Reading an antibody interface with the PFE0570w MATH domain

The starting design is an antibody Fv that sits against a helical stretch and the neighbouring loops of its target, the MATH domain of the Plasmodium falciparum MATH and LRR domain-containing protein PFE0570w. Every structure and every effect on binding here is a computational prediction, not a measurement.

Target sequence: NGKIELYIPNFWRSIKSVNEIKSLTGNYYDFYYKVLVHPRGNSNDDNYMSAYLEVIKQDFYPSEWVFPNVHFQLTVHNFKNRKNSISSASCWSFTNNSLSRGWQKMISHSKINKVSGFLDESGGLLIKGKV

Starting design: VH: QVQLVQSGAEVKKPGASVKVSCKASGYTFTNFAIHWVRQAPGQGLEWMGYIWAYFGYIKYNEKFKGKATMTSDTSASTAYMELSSLRSDDTAVYYCARDGAYGTGLAYWGQGTTVTVSS VL: DIVMTQSPSTLSASVGDRVTITCKASQSIKNELAWYQQKPGKAPKLLISDANILESGVPSRFSGSGSGTEFTLTISSLQPDDFATYFCQQDYTVLVTFGQGTKLEIK

Here is the predicted structure of the unmutated complex.
């Protein structure tokens, strides 16, 4: 129904092995999508995690397609206090030539720790997508 | 609390194989990698690799590719390491260990499994 | 691979001494270094994470310092329980490596 989560266990260990992590595929009607993150940022040298919504083409899509004005929100969950969660929202039209939309500076690495509330007891980080 | 319990000591002949188990408890097994570390008699610690069930990652120290095979059974919260084509220089204590949640280092260790290979 | 070199290989000391063990990395590992204590017949025990963060339950006489390529473990006043072998370890890369160890002996 337009909600999806991506959990990254033991964040600081997991990012040593990967440039990107994706959720499972979610959908809202014919719009199929994933949450995509770059834990070390887009260039792997950033002080930020970047996060995006990515449309996942389906075999039944025509060669030219548009999902116009898709409203979506990405939220990095705060385990200590939900009100401290970091959310960003956008409205975007997804096409063959524009498969993802999001934020290069979703959350600063300086906030990705237990004290700030963005890591749980497994050192895990949770990011949520809503369409 | 976090605990790693390994299978018992093994005595094997050259050419045989052995499978060491590491049963984890006190945490969500898939959320952390399980590392395997070797220590030959009188020697230092040698990292062999890790398995991380959540991501399906298995990483080997190049020295042990072809010798060691790491697997896991998530439903049993158990990691395994199989050593093949055993030789006398495979005689060692084999440890499993788990990462810490927030910093560097292997925070939890199994008690070790002694594998002795003798002709 | 990142090579971790410890010095000295063996250190003799008396109860009450201040001792320092050094670990050098072949390239910068920032602060991603751990220290372990191992007694004969036992598994290693994590003492210090991230170069200078003391693990829970570890006596305050242990401390770690350094960054980049040079790191030290210091025991401010050696106790009988501290005679053991000490290892450093990096995991700055996915490929984990240990130092060769430093045996701390009573004398």
């Amino acid at each position: 129904n337009g909600k999806i989560e991506l959990y990254i266990p033991n964040f600081w260990r997991s990012i040593k092995s990967v440039n990107e992590i994706k959720s499972l595929t979610g959908n809202y009607y014919d719009f199929y999508y994933k949450v995509l993150v770059h834990p070390r940022g887009n260039s792997n040298d950033d002080n930020y995690m970047s996060a995006y919504l990515e449309v996942i083409k389906q075999d039944f899509y025509p060669s030219e397609w548009v999902f116009p004005n898709v409203h979506f929100q990405l939220t990095v969950h705060n385990f200590k206090n939900r009100k401290n969660s970091i959310s960003s929202a956008s409205c975007w039209s997804f096409t063959n030539n524009s498969l993802s939309r999001g934020w290069q500076k979703m959350i600063s690495h300086s906030k990705i720790n237990k004290v700030s509330g963005f890591l749980d007891e497994s050192g895990g980080l949770l990011i949520k997508g809503k369409v | 609390q976090v605990q790693l319990v390994q299978s018992g000591a093994e005595v094997k002949k050259p050419g045989a194989s052995v499978k060491v188990s590491c049963k984890a408890s006190g945490y969500t097994f898939t959320n952390f990698a399980i590392h395997w570390v070797r220590q030959a008699p009188g020697q230092g610690l040698e990292w062999m690799g890790y398995i991380w069930a959540y991501f399906g990652y298995i990483k080997y120290n190049e020295k042990f590719k072809g010798k060691a095979t790491m697997t896991s059974d998530t439903s049993a919260s158990t990691a395994y390491m199989e050593l093949s084509s055993l030789r006398s220089d495979d005689t060692a204590v084999y440890y499993c260990a788990r990462d810490g949640a927030y910093g560097t280092g292997l925070a939890y260790w199994g008690q070790g499994t002694t594998v002795t290979v003798s002709s | 691979d990142i090579v971790m070199t410890q010095s000295p290989s063996t250190l003799s000391a008396s109860v009450g001494d201040r001792v320092t063990i050094t670990c050098k990395a072949s390239q910068s590992i920032k602060n991603e270094l751990a220290w372990y204590q191992q007694k004969p017949g036992k598994a290693p025990k994590l003492l210090i994470s991230d170069a200078n963060i003391l693990e829970s339950g570890v006596p305050s006489r242990f401390s770690g310092s350094g960054s980049g390529t040079e790191f030290t473990l210091t025991i401010s006043s050696l106790q009988p329980d501290d005679f053991a072998t000490y290892f450093c370890q990096q995991d700055y890369t996915v490929l984990v490596t240990f130092g060769q160890g430093t045996k701390l002996e009573i004398k």

Binder residues are marked HC for heavy chain or LC for light chain, and unmarked residues belong to the target. Numbering runs sequentially along each chain and follows no antibody scheme.

CDR-H2 covers the region from Tyr7 to Ile21 with aromatic side chains, among them HC Trp52, which lies against Pro9, Asn10, Arg13 and Ser14. CDR-H3 reaches the loop around Glu121, and HC Phe32 spans Asn10 and Ser122. On the helix, Arg13 pairs with HC Asp99 and LC Asp91, and Lys16 with LC Glu32. Each mutant is made from, and compared with, the best design so far, called the incumbent.

HC Asp99, in CDR-H3, forms a salt bridge with Arg13. Could HC D99E give the binder a tighter hold on the target?

Result: No, the predicted hold is far looser, and the starting design stays. The mutant cannot be placed reliably on the target, so there are no new contacts to read. Glutamate keeps the charge but adds a methylene, which suggests a problem of length.

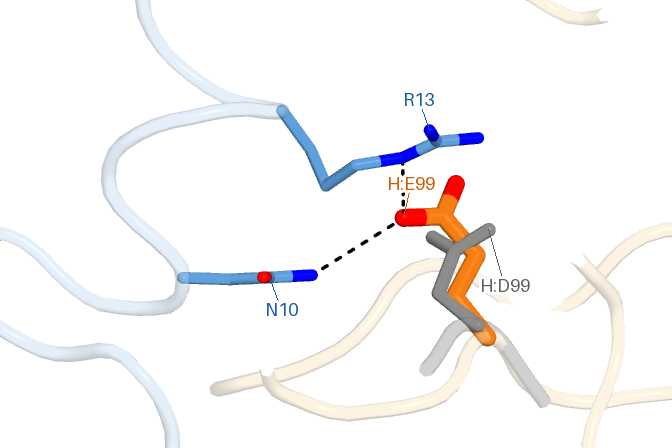
HC D99E near target Asn10 and Arg13, with the old side chain in gray, the new one in orange and target residues in blue. In every panel, a dashed line is a polar contact in that particular model; a bond that most other predictions lack is treated as absent in the text.

HC Asn31, in CDR-H1, rests against Pro9. How does HC N31H change binding?

Result: It boosts predicted binding, and this mutant becomes the incumbent. Histidine keeps Pro9 and also reaches Tyr7, while HC Trp52 picks up Ser17 and HC Tyr102 gains a hydrogen bond to the Glu121 backbone. The flat imidazole probably offers the tyrosine and proline rings more surface than a small amide does.

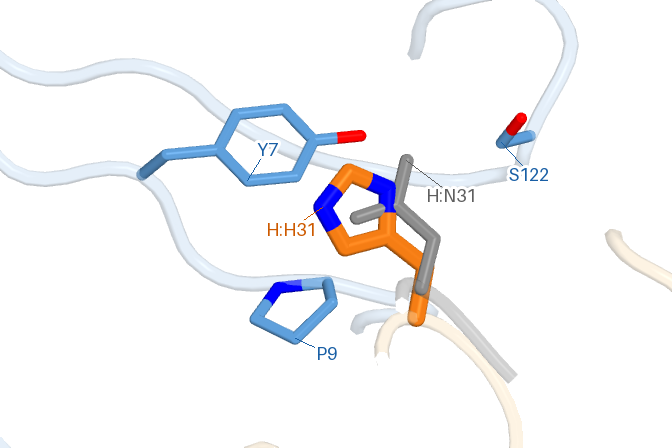
HC N31H with target Tyr7, Pro9 and Ser122.

HC D99N swaps the aspartate paired with Arg13 for a neutral amide of similar size. Does it push affinity up or down?

Result: Neither direction, by prediction, and the incumbent stays. Asparagine lies against Arg13 without a salt bridge, and LC Asp91 loses its own bridge to that arginine. The HC Gly100 backbone gains a hydrogen bond to Asn10. Charge at this position seems dispensable when the shape is kept.

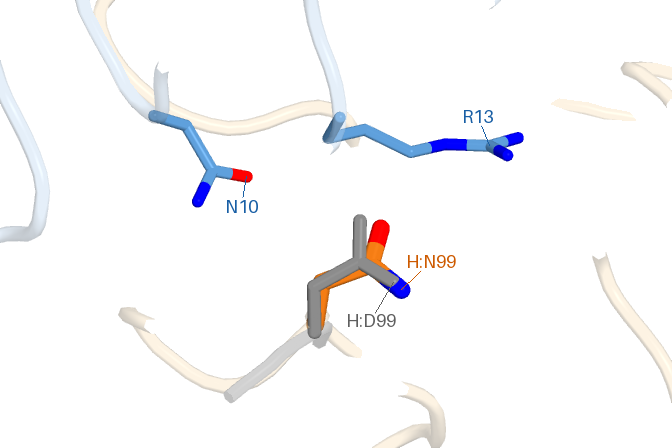
HC D99N with target Asn10 and Arg13.

HC His35, in CDR-H1, only grazes Arg13. After HC H35R, does the binder bind more or less avidly?

Result: Apparently neither; modelled binding looks unchanged, and the mutation is not kept. The new arginine is just as marginal a neighbour of Arg13, which may be why the added positive charge is tolerated. The CDR-H3 backbone gains hydrogen bonds to Asn10, while HC Trp52 loses some packing.

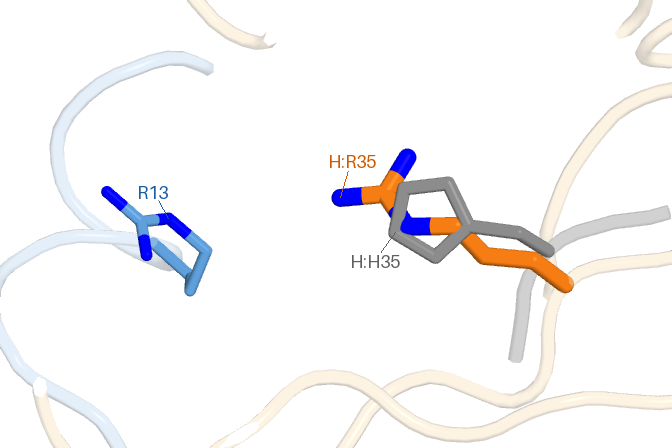
HC H35R with target Arg13.

HC Gly100, in CDR-H3, makes only glancing contact with Asn10. Could HC G100N tighten the hold?

Result: No, the computed hold is far looser, so glycine stays. The new residue bonds to Asn10 through its backbone, but HC Trp52 loses Ser17 and HC Tyr102 loses its bond to Glu121. These shifts hardly explain so large a drop. The loop may need the backbone freedom or small size of glycine.

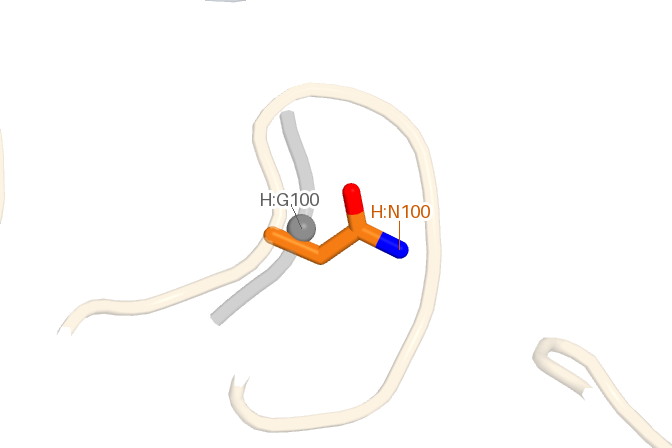
HC G100N, with no target residue close enough to be drawn.

HC Tyr54, in CDR-H2, hydrogen bonds to the Tyr7 backbone and leans on Pro9. What does HC Y54A do to binding?

Result: It severely erodes predicted binding and is not carried forward. No dependable bound arrangement emerges. Alanine removes both ring and hydroxyl, and a reasonable inference is that this particular incumbent relies on them to secure the edge of the interface.

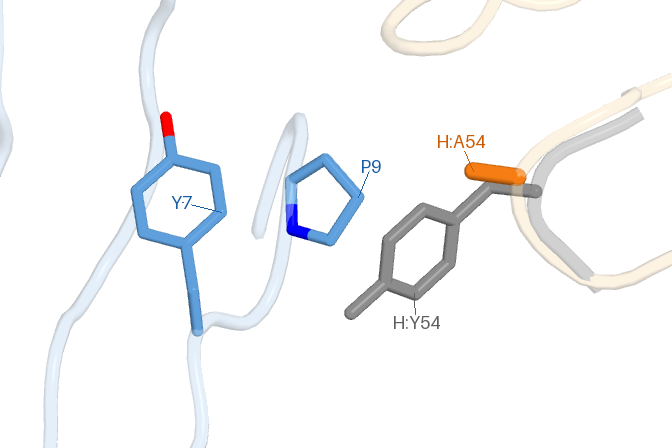
HC Y54A with target Tyr7 and Pro9.

HC D99Q replaces the aspartate that bridges to Arg13 with a longer, neutral amide. Does affinity go up or down?

Result: Down, and far down, in the prediction, so the incumbent stays. Glutamine touches Arg13 and Asn10 and hydrogen bonds to the latter, but HC Trp52 and HC Phe55 both lose Pro9. Since the equally neutral asparagine is tolerated, extra length is a likelier cause than lost charge.

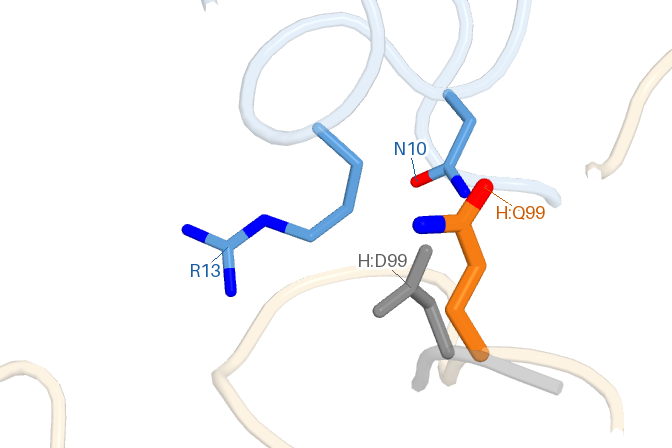
HC D99Q with target Asn10 and Arg13.

HC Tyr102, in CDR-H3, lies against Lys114, Leu119, Glu121 and Gly123 and hydrogen bonds to the backbones of Asp120 and Glu121. After HC Y102D, is binding more or less avid?

Result: Less avid, the prediction suggests, and tyrosine stays. Aspartate forms a salt bridge with Lys114 but gives up the rest of the loop. It also brings a negative charge toward Asp120 and Glu121, which may cost more than the bridge returns.

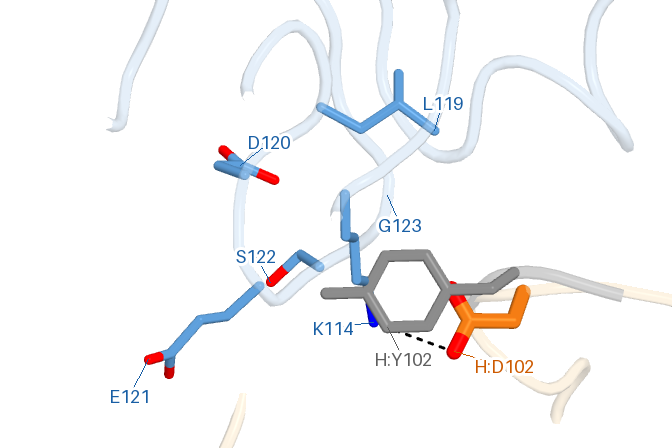
HC Y102D with target Lys114 and the loop from Leu119 to Gly123.

HC Phe55, in CDR-H2, nestles among Pro9, Ser14, Val18 and Ile21. Could HC F55Y give a tighter hold?

Result: Yes, a tighter hold is predicted, and the incumbent now carries HC N31H + F55Y. Tyrosine still sits against Ser14 and Val18 and adds a hydrogen bond to Ser14. A largely nonpolar patch containing a serine plausibly suits a ring with a polar tip.

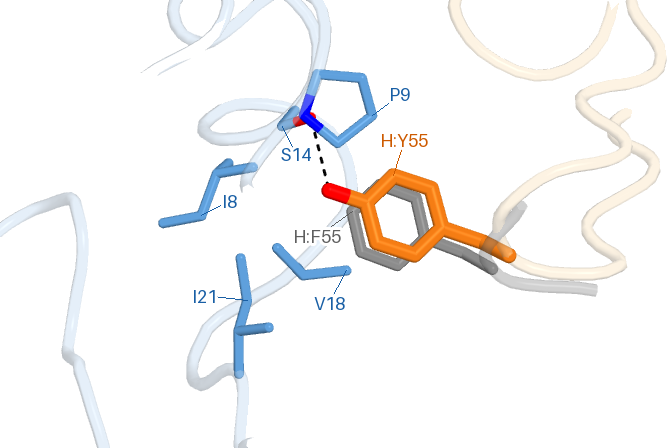
HC F55Y with target Ile8, Pro9, Ser14, Val18 and Ile21.

HC Tyr57, further along CDR-H2, rests on Ser17 and Val18. How does HC Y57Q change binding?

Result: It boosts computed binding and joins the incumbent. Glutamine trades the ring's packing for a hydrogen bond to the Ser17 backbone. Backbone groups are often exposed at the end of a helix, and a flexible amide may be better placed to meet one.

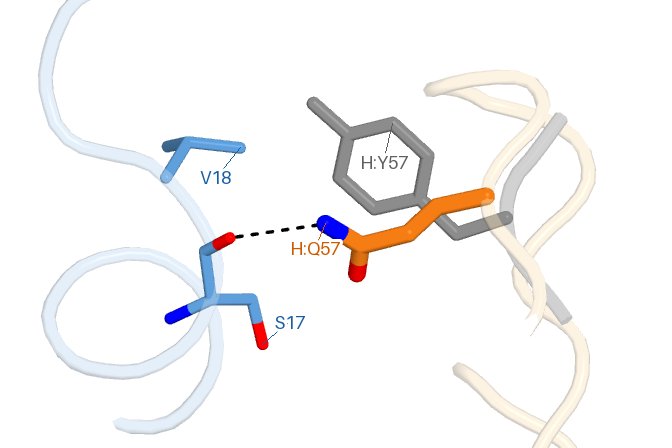
HC Y57Q with target Ser17 and Val18.

HC Y102K puts a flexible, positive side chain where tyrosine contacts Lys114 and the loop from Leu119 to Gly123. Does it push affinity up or down?

Result: Neither direction, it seems; predicted affinity is similar, and the incumbent stays. Lysine finds no lasting partner, while the backbones of HC Gly100 and HC Gly105 gain hydrogen bonds to Asn10 and Arg13 respectively. Those bonds, or a general attraction to the acidic loop, may offset the loss of the tyrosine's contacts.

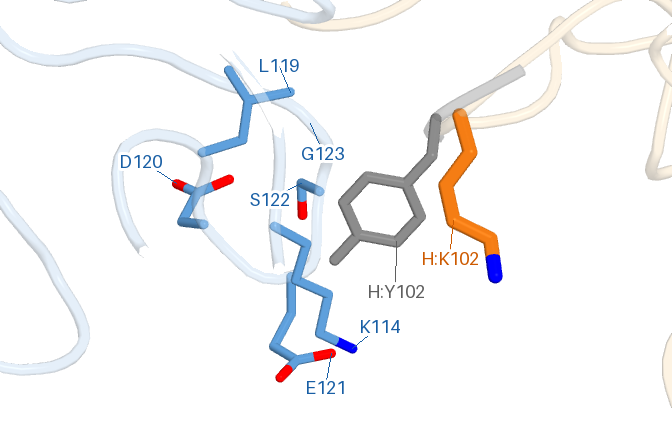
HC Y102K with target Lys114 and the loop from Leu119 to Gly123.

HC Tyr50, at the start of CDR-H2, hydrogen bonds to Ser17. After HC Y50A, does the binder bind more or less avidly?

Result: Far less avidly, as modelled, so the mutation is dropped. Alanine has no stable contact with the target, HC Trp52 loses Pro9 and Ser17, and HC Tyr55 loses Pro9. Besides making its own bond, the tyrosine probably helps hold neighbouring rings in position.

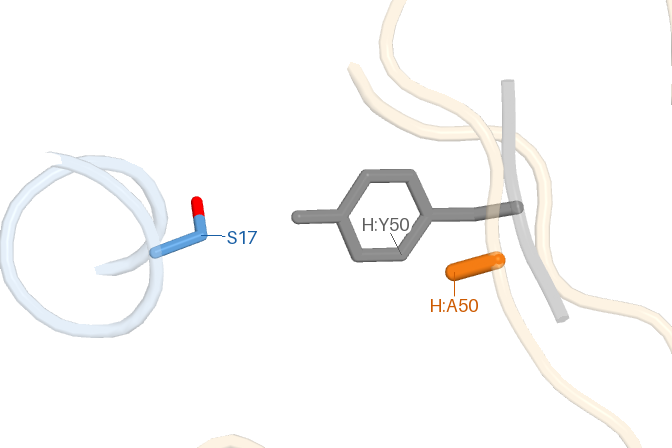
HC Y50A with target Ser17.

LC Val94, in CDR-L3, just brushes Lys16 and Ser17. Could LC V94A tighten the hold?

Result: Yes, the predicted hold is slightly tighter, and the mutation joins the incumbent. Alanine keeps only a faint contact with Lys16. No new interaction explains the gain, though a smaller side chain may fit more easily beside the helix.

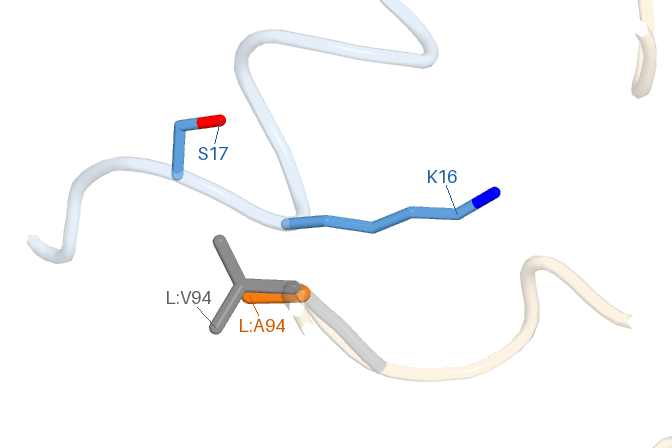
LC V94A with target Lys16 and Ser17.

LC Val96, also in CDR-L3, is only just within reach of Arg13. What does LC V96I do to binding?

Result: It leaves predicted binding as is, and valine stays. Isoleucine still only skims Arg13, so its extra carbon apparently buries little target surface. A new hydrogen bond from HC Lys59 to the Lys16 backbone brings no evident benefit.

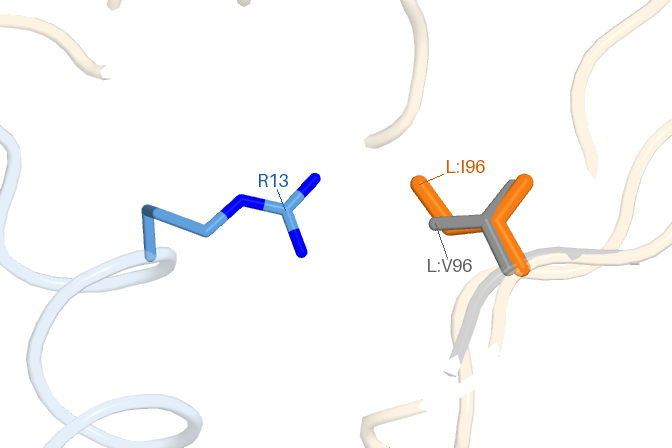
LC V96I with target Arg13.

In the present incumbent, HC Tyr102 still lies against Lys114 and bonds to the backbones of Asp120 and Glu121. Does HC Y102D push affinity up or down in this background?

Result: Down, by a large predicted margin, and the incumbent stays. Aspartate again bridges to Lys114 and abandons the other loop contacts, while HC Tyr55 loses its bond to Ser14. Because lysine sheds the tyrosine's contacts at no clear cost, the likelier problem is a short, negative side chain facing an acidic loop.

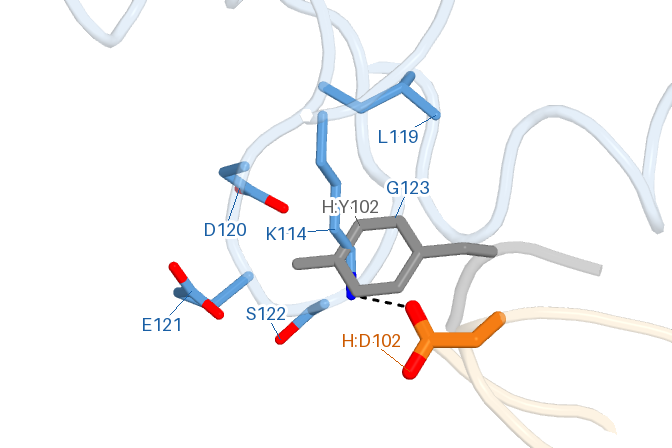
HC Y102D with target Lys114 and the loop from Leu119 to Gly123.

HC Asp99 likewise keeps its salt bridge with Arg13. After HC D99E in this background, is binding more or less avid?

Result: Less avid, by computation, so aspartate stays. This time there is a pose to inspect: glutamate retains the bridge, lies against Arg13 and hydrogen bonds to Asn10. However, HC Trp52 loses Ser17, and HC Tyr55 loses Pro9 and Ile21. Fitting in the longer side chain may disturb the seating of CDR-H2.

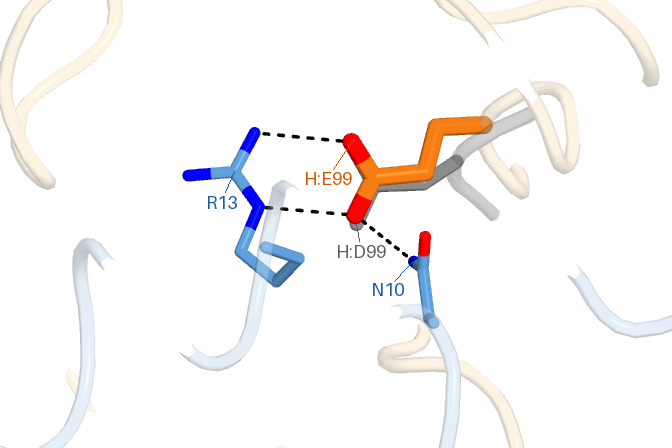
HC D99E with target Asn10 and Arg13.

HC Tyr54 still bonds to the Tyr7 backbone and rests on Pro9. Could HC Y54A give the present incumbent a tighter hold?

Result: No, the predicted hold stays similar, and the incumbent is kept. Alanine scarcely reaches Pro9, yet the earlier large penalty is absent. HC F55Y + Y57Q and LC V94A have arrived in between and may together reduce reliance on this tyrosine, though no mutant shows which is responsible.

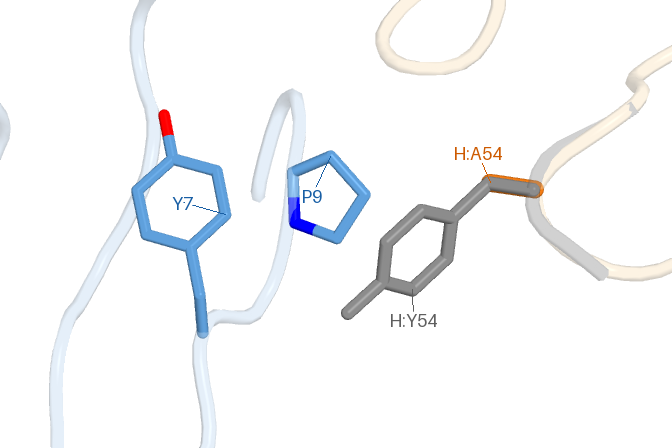
HC Y54A with target Tyr7 and Pro9.

The best design of the series carries HC N31H + F55Y + Y57Q and LC V94A. It is predicted to bind far better than the starting design, and its interface is modelled with confidence.

Final design: VH: QVQLVQSGAEVKKPGASVKVSCKASGYTFTHFAIHWVRQAPGQGLEWMGYIWAYYGQIKYNEKFKGKATMTSDTSASTAYMELSSLRSDDTAVYYCARDGAYGTGLAYWGQGTTVTVSS VL: DIVMTQSPSTLSASVGDRVTITCKASQSIKNELAWYQQKPGKAPKLLISDANILESGVPSRFSGSGSGTEFTLTISSLQPDDFATYFCQQDYTALVTFGQGTKLEIK

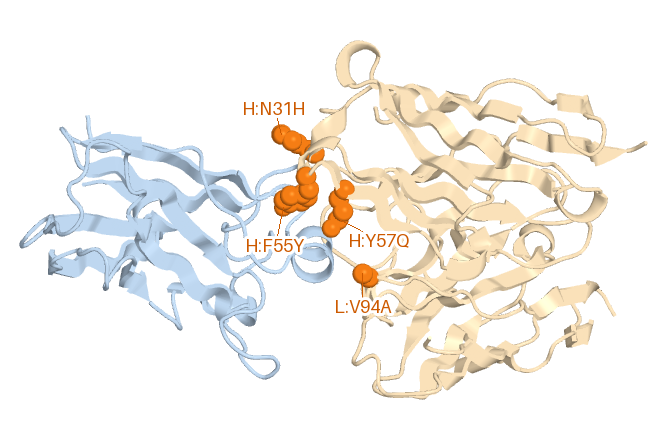
The whole final complex, with the target in pale blue, the binder in pale orange and the side chains that differ from the start as orange spheres.

The predictions favor a binder that covers the target from Tyr7 to Ile21 with rings and well-placed polar groups. That means histidine at HC 31 against Tyr7 and Pro9, tyrosines at HC 50 and HC 55 bonding to Ser17 and Ser14, and glutamine at HC 57 for the Ser17 backbone. HC Trp52 lies at the centre of this patch, and LC Glu32 and LC Asp91 meet the helix's positive charges, although no mutant tests these three. Tyrosine is the safer choice at HC 54, where its importance depends on the rest of the design.

Near Asn10, Arg13 and Lys16, the predictions favor compact residues: aspartate or asparagine at HC 99, glycine at HC 100 and, slightly, alanine at LC 94. Facing the acidic loop, HC 102 accepts tyrosine or lysine. The changes they disfavor are lengthening HC 99 to glutamate or glutamine, placing asparagine at HC 100, trimming HC 50 to alanine and putting aspartate at HC 102, even though that aspartate gains a salt bridge.